Q: What are the starting sequences, and how does the binder sit?

A: The target is 2-amino-4-hydroxy-6-hydroxymethyldihydropteridine pyrophosphokinase from a Rhodospirillaceae bacterium: MVKVYIGIGSNLGDRVDNLHRALAAIDAFMTLEELSGVYETEPKYVLDQPAFLNMAVAGNCEMKPEELLASLKEAEVKIGRVPAAERYGPRAIDLDILFFGDQVVDQPDLQVPHPLIAEREFVLKPLADIAPQFRHPLAGRTIAEMLMALEVEGEAKAISVDV

The binder is a 78-residue minibinder: QSPRERLSPEQPETALALGKINARMLAKRLRDMRAAGQTVDVEGAEAEIRRELTASGLYSQDDIEQVVAAFRAVIARQ

The predicted pose of the binder on its target:
Amino acid sequence: MVKVYIGIGSNLGDRVDNLHRALAAIDAFMTLEELSGVYETEPKYVLDQPAFLNMAVAGNCEMKPEELLASLKEAEVKIGRVPAAERYGPRAIDLDILFFGDQVVDQPDLQVPHPLIAEREFVLKPLADIAPQFRHPLAGRTIAEMLMALEVEGEAKAISVDV
Amino acid sequence: QSPRERLSPEQPETALALGKINARMLAKRLRDMRAAGQTVDVEGAEAEIRRELTASGLYSQDDIEQVVAAFRAVIARQ
């Protein structure tokens, strides 16, 4: 078993319900034991989109990273169904592998740890709720240290919400 | 704005999953506190889970037993 961290985001539809459905879907193939708070962030570069709700979760996984990715993609489709005839419809949910223990995977369609974690407050704030002392296997810094670096730069805009 | 009482998810399977996840989170916290030398009331925590889920009216007795089982599994883990 490997401890895995998953990022969950939603900016369409009933965002809270989408998060709840994501938790239930993930718990079917990982044993979830840690949930962060939920954070609301404004969308970047697109002013007409609703704000995102983001959270992070952790649990134990017996699957390989590639198998976990496939399960997460299947869950995204189930939760974010729009009429398929409408081409690239928006997605109600995004599910990302943030960390897979201390493993490093670098494939065209699978990058673990998730790229840009150190630059994304909407990832770091939820992660800090559940794993502030977890050390990024490539950067060598803890989640708390990476979050502090962003806050010193004045980039922090995620706001905790009570759901 | 003040926090409001949370509503249960509308889907029964989602409610059960969230109940199990929350129970595991509590169990992990209690286990970690006990490992750190603190005295913890595991039986009291289990009883509170049962009271809260029963009082909500949203969980069958079978659901409650599944949630308690999830709690116990984490408590028993090395």

All structures and effects here are predictions, and none rests on measured binding. The binder's first helix lies against a target helix and the neighboring strand. Binder P9, T14, A17, L18, I21 and M25 cover a patch running from target H20 and A24 to L23, L32 and L35. Binder R24, K28 and R77 form salt bridges with target D27, E34 and E33, respectively. Each mutant is compared with the template, the best design so far.

Q: What do the binder mutations P3->L, K20->P, I21->L and R77->K do together?

A: They are predicted to diminish binding, and the mutant has no reliable placement. In the template, I21 nestles among target L23, D27, L32 and L35. Proline at 20 could distort the helix beside it, but no mutation can be singled out.

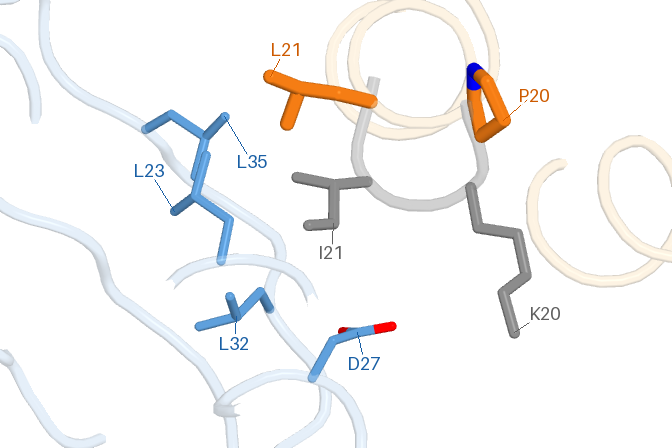
I21->L and K20->P on the template's pose near target L23, D27, L32 and L35, with old side chains gray, new ones orange and target residues blue. These views use one predicted model apiece and draw its polar contacts as dashes; the text counts only contacts that most of the models share.

Q: And E13->F, T14->Q and M25->K?

A: This mutant is less likely to bind, by the model, and its position is uncertain. T14 touches target H20 and A24 in the template, and M25 touches target L35. Longer or charged replacements may suit those spots poorly.

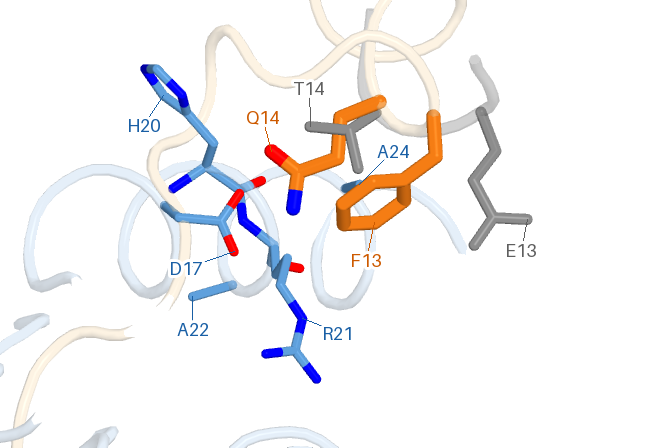
T14->Q and E13->F on the template's pose, near target H20, R21 and A24.

Q: What about R6->Q alone?

A: Predicted binding is essentially unchanged. The loop loses its hydrogen bond to the backbone of target V163, so that contact seems dispensable. The template stays.

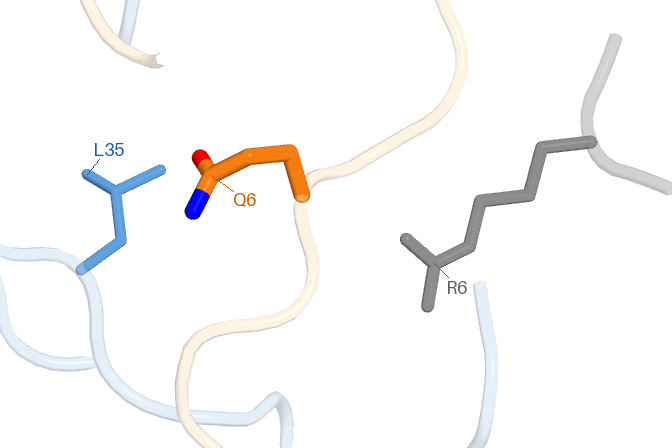
R6->Q with target L35, the old binder overlaid on the new pose.

Q: What does T14->V do?

A: It is predicted to boost binding greatly, and the mutant becomes the template. Valine touches the same target residues, H20 and A24. It keeps threonine's branched shape but trades the hydroxyl for a methyl, which probably avoids burying a polar group.

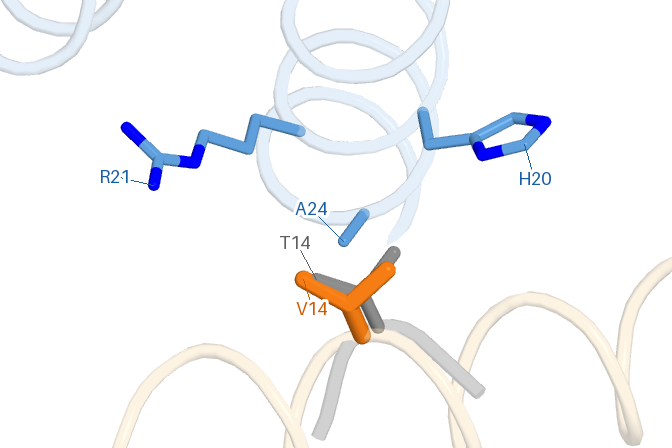
T14->V beside target H20, R21 and A24.

Q: How do E13->L, I21->L and K28->T fare?

A: By the model, the mutant is far less likely to bind. No dependable pose emerges. Threonine cannot replace K28's salt bridge to target E34, and leucine reshapes the central contact at 21; either could matter.

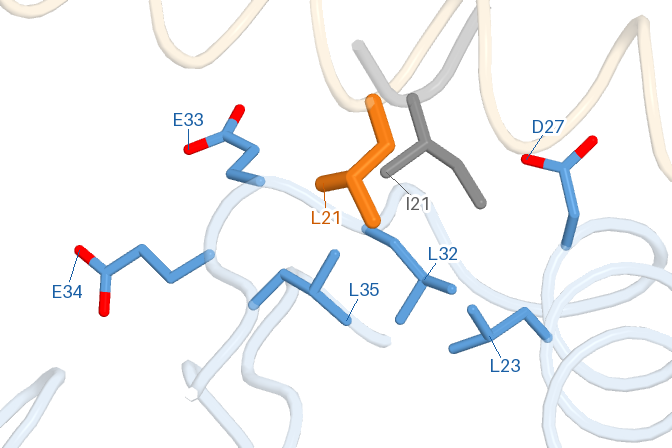
I21->L among target L23, D27, L32 and L35.

Q: And Q11->D with M25->R?

A: The pair is predicted to boost binding and is carried forward. Q11 has no lasting contact, whereas D11 forms a salt bridge with target R21. R25 keeps methionine's contact with target L35 but not E33, and binder K28 loses its bridge. The new charge pair plausibly outweighs those losses.

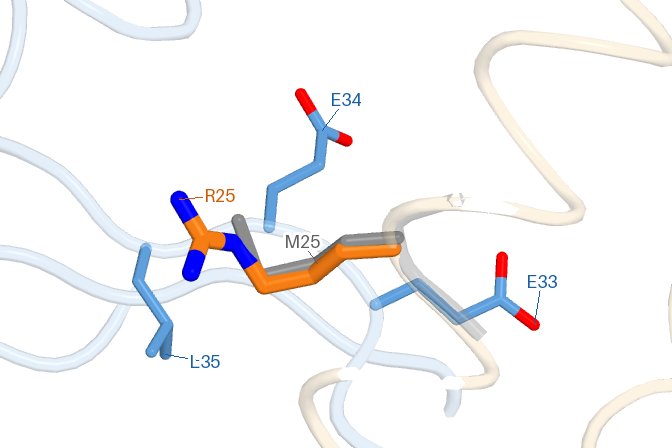
M25->R beside target E33, E34 and L35.

Q: What comes of S8->T, G19->A, R25->M and D32->E?

A: This mutant is more likely to bind, by the model, and takes over as template. The restored M25 touches target E33 as well as L35, and K28 regains its bridge to target E34, though near the like-charged target K3. The other positions make no lasting contact, but alanine and glutamate may steady the helix, so the credit cannot be assigned.

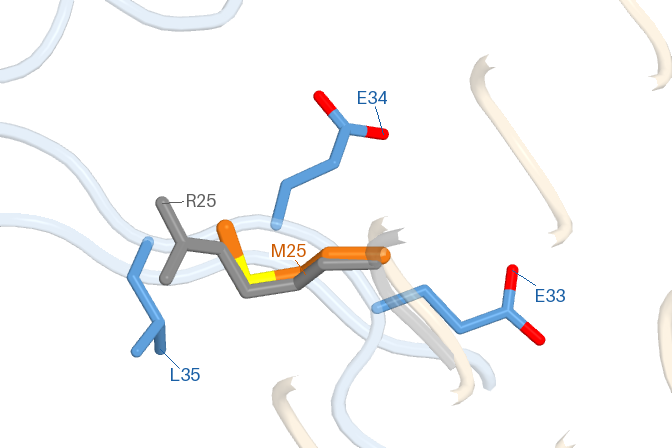
R25->M beside target E33, E34 and L35.

Q: Does L26->V matter?

A: It leaves predicted binding about the same. Neither side chain engages the target, and the template keeps leucine.

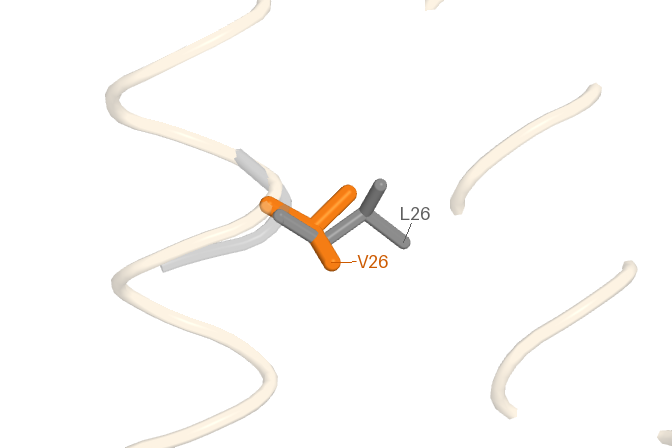
L26->V, with no target residue near enough to draw.

Q: What about R24->Y and K28->D?

A: Together they are predicted to diminish binding sharply. The template's R24 pairs with target D27 and hydrogen-bonds to the backbone of target L32, while K28 pairs with target E34. The mutant cannot be placed reliably, perhaps because it removes both positive charges and brings a negative one to an acidic patch.

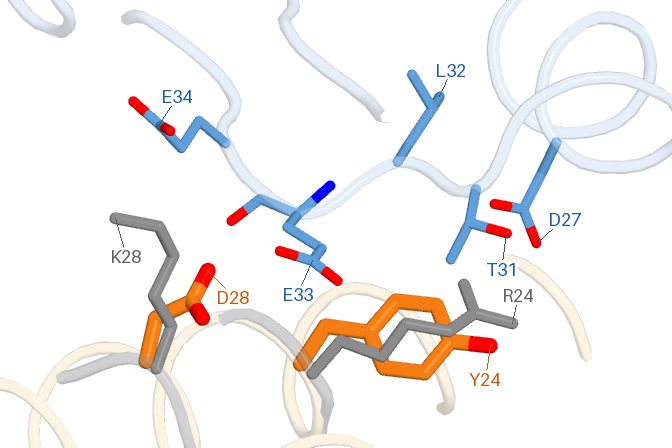
R24->Y and K28->D on the template's pose, near target D27, E33 and E34.

Q: And L7->K?

A: The model sees no real change in binding. L7 only grazes target H20, while K7 rests against target V163. This loop exchange is not kept.

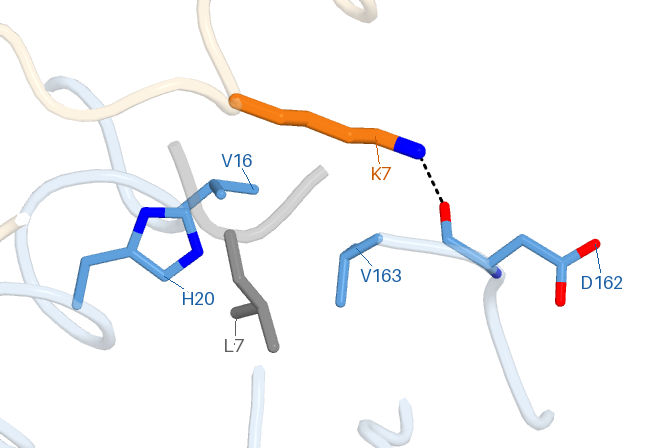
L7->K near target H20 and V163, the old binder overlaid on the new pose.

Q: What happens with R4->I and L18->H?

A: The mutant is much less likely to bind, by the model. Yet I4 gains contact with target H20 and V38, and H18 keeps leucine's neighbors, target H20 and L23, adding a hydrogen bond to the H20 backbone. The contacts alone do not explain the drop; burying polar histidine against target L23 may be costly.

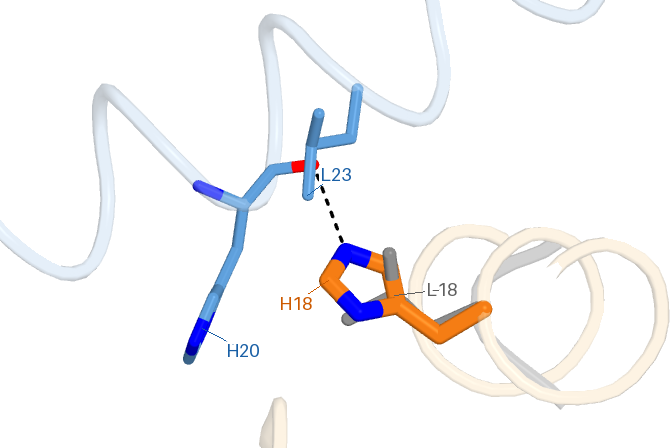
L18->H beside target H20 and L23.

Q: How about R6->Q, D11->Q, V14->I and N22->Q?

A: Predicted binding holds about level, so the template stays. I14 touches target R21 as well as H20 and A24, and Q22 brushes target L35. Meanwhile, the bridge from D11 to target R21 goes, as does binder P9's contact with target H20. Gains and losses may cancel.

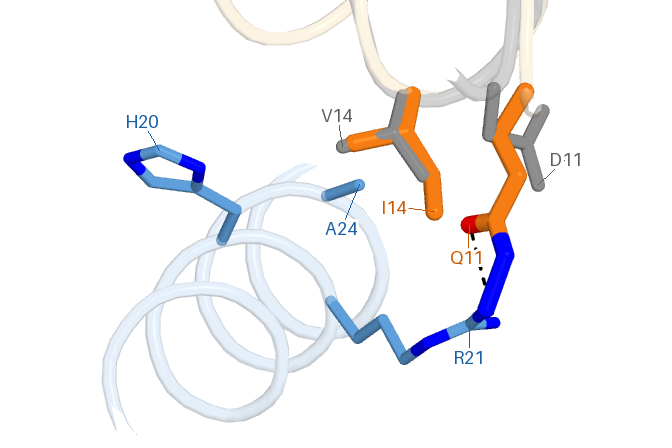
V14->I and D11->Q near target H20, R21 and A24.

Q: And R6->Q and N22->Q with P12->R?

A: This combination is predicted to boost binding, making it the new template. Q6 and R12 have no lasting target contact, and Q22 only skims target L35. However, binder E10 now forms a salt bridge with target R21, while P9 leaves target H20. Replacing proline may let the start of the helix settle differently, though that mutation is not isolated.

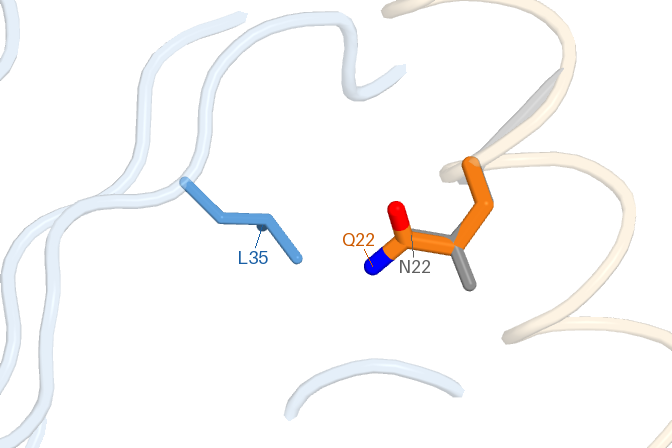
N22->Q beside target L35.

Q: What do E10->K, A17->R and M25->A do?

A: A large fall in binding is predicted, with no trustworthy pose. Lysine could repel E10's partner, target R21. Arginine may not fit where A17 meets target A24, and alanine offers less than methionine to cover target L35.

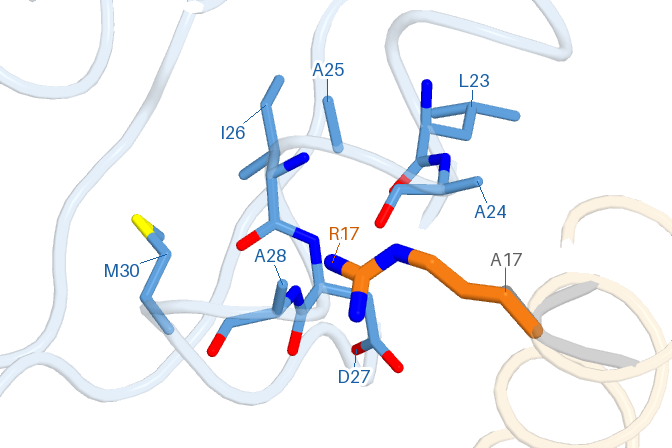
A17->R on the template's pose, near target L23, A24 and D27.

Q: What about L18->A alone?

A: It is predicted to diminish binding greatly. Leucine lies against target H20 and L23, and alanine reaches neither. With the earlier histidine mutant, this suggests that position 18 needs nonpolar bulk.

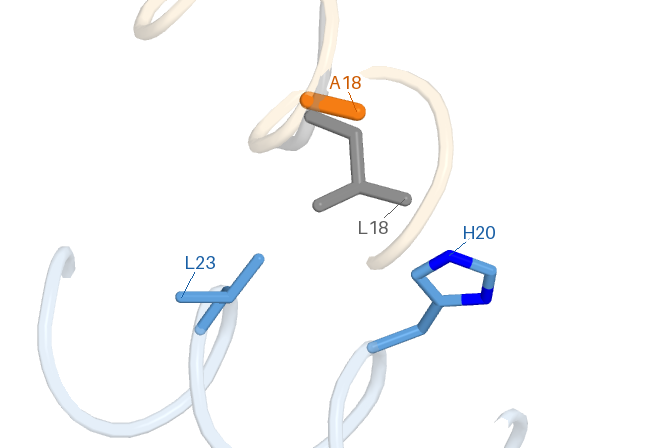
L18->A beside target H20 and L23.

Q: And E10->D, A17->I, L18->M and I21->F?

A: By the model, this mutant is far less likely to bind, and its placement is unresolved. Positions 17, 18 and 21 stay hydrophobic, but their new shapes may crowd target A24, L23 and L35. The shorter D10 might also miss target R21.

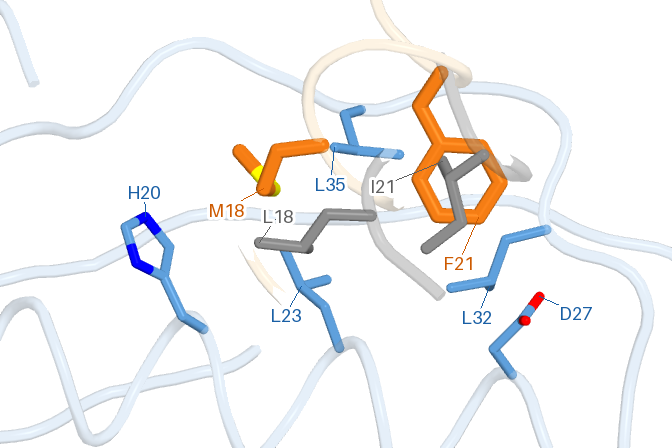
I21->F and L18->M near target H20, L23, D27, L32 and L35.

Q: How do V14->M and R24->N fare?

A: They are predicted to diminish binding steeply, leaving no convincing pose. Methionine may fit less well than valine against target H20, R21 and A24, and asparagine cannot reproduce R24's salt bridge to target D27. Their separate effects are unknown.

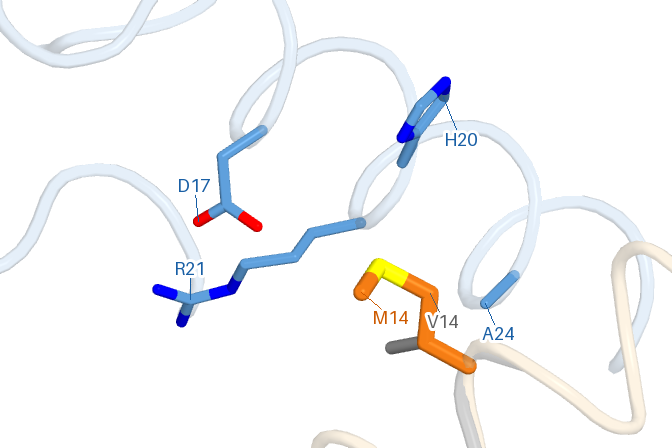
V14->M on the template's pose, near target H20, R21 and A24.

Q: Which design is best overall?

A: It carries R6->Q, S8->T, Q11->D, P12->R, T14->V, G19->A, N22->Q and D32->E. It has a confidently modelled interface and is far more likely to bind than the start, by the model: QSPREQLTPEDREVALALAKIQARMLAKRLREMRAAGQTVDVEGAEAEIRRELTASGLYSQDDIEQVVAAFRAVIARQ

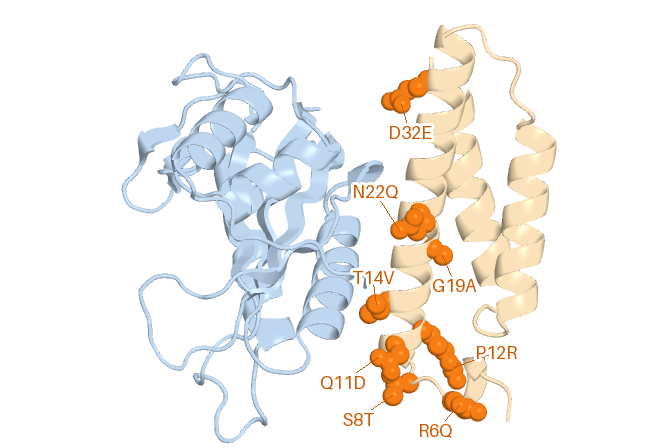
The final complex, with the target pale blue, the binder pale orange and side chains that differ from the start as orange spheres.

Q: What does this target want from a binder?

A: The predictions favor a helix with a closely fitted nonpolar face. Single mutations give the clearest evidence: valine over threonine at binder position 14, against target H20 and A24, and leucine over alanine at 18, against target H20 and L23. Small A17, branched I21 and flexible M25 complete that face, although their support comes from combined mutations.

Around it, the favored designs match the target's charges. An acidic residue at 10 or 11 meets target R21, while binder R24, K28 and R77 meet target D27, E34 and E33. Loop positions 6 and 7 and the noncontacting position 26 tolerate the changes tried.

The predictions argue against shrinking L18 and, less directly, against polar groups at 14 or 18, extra bulk at 17 or 21, proline in mid-helix, and removing or reversing the paired charges.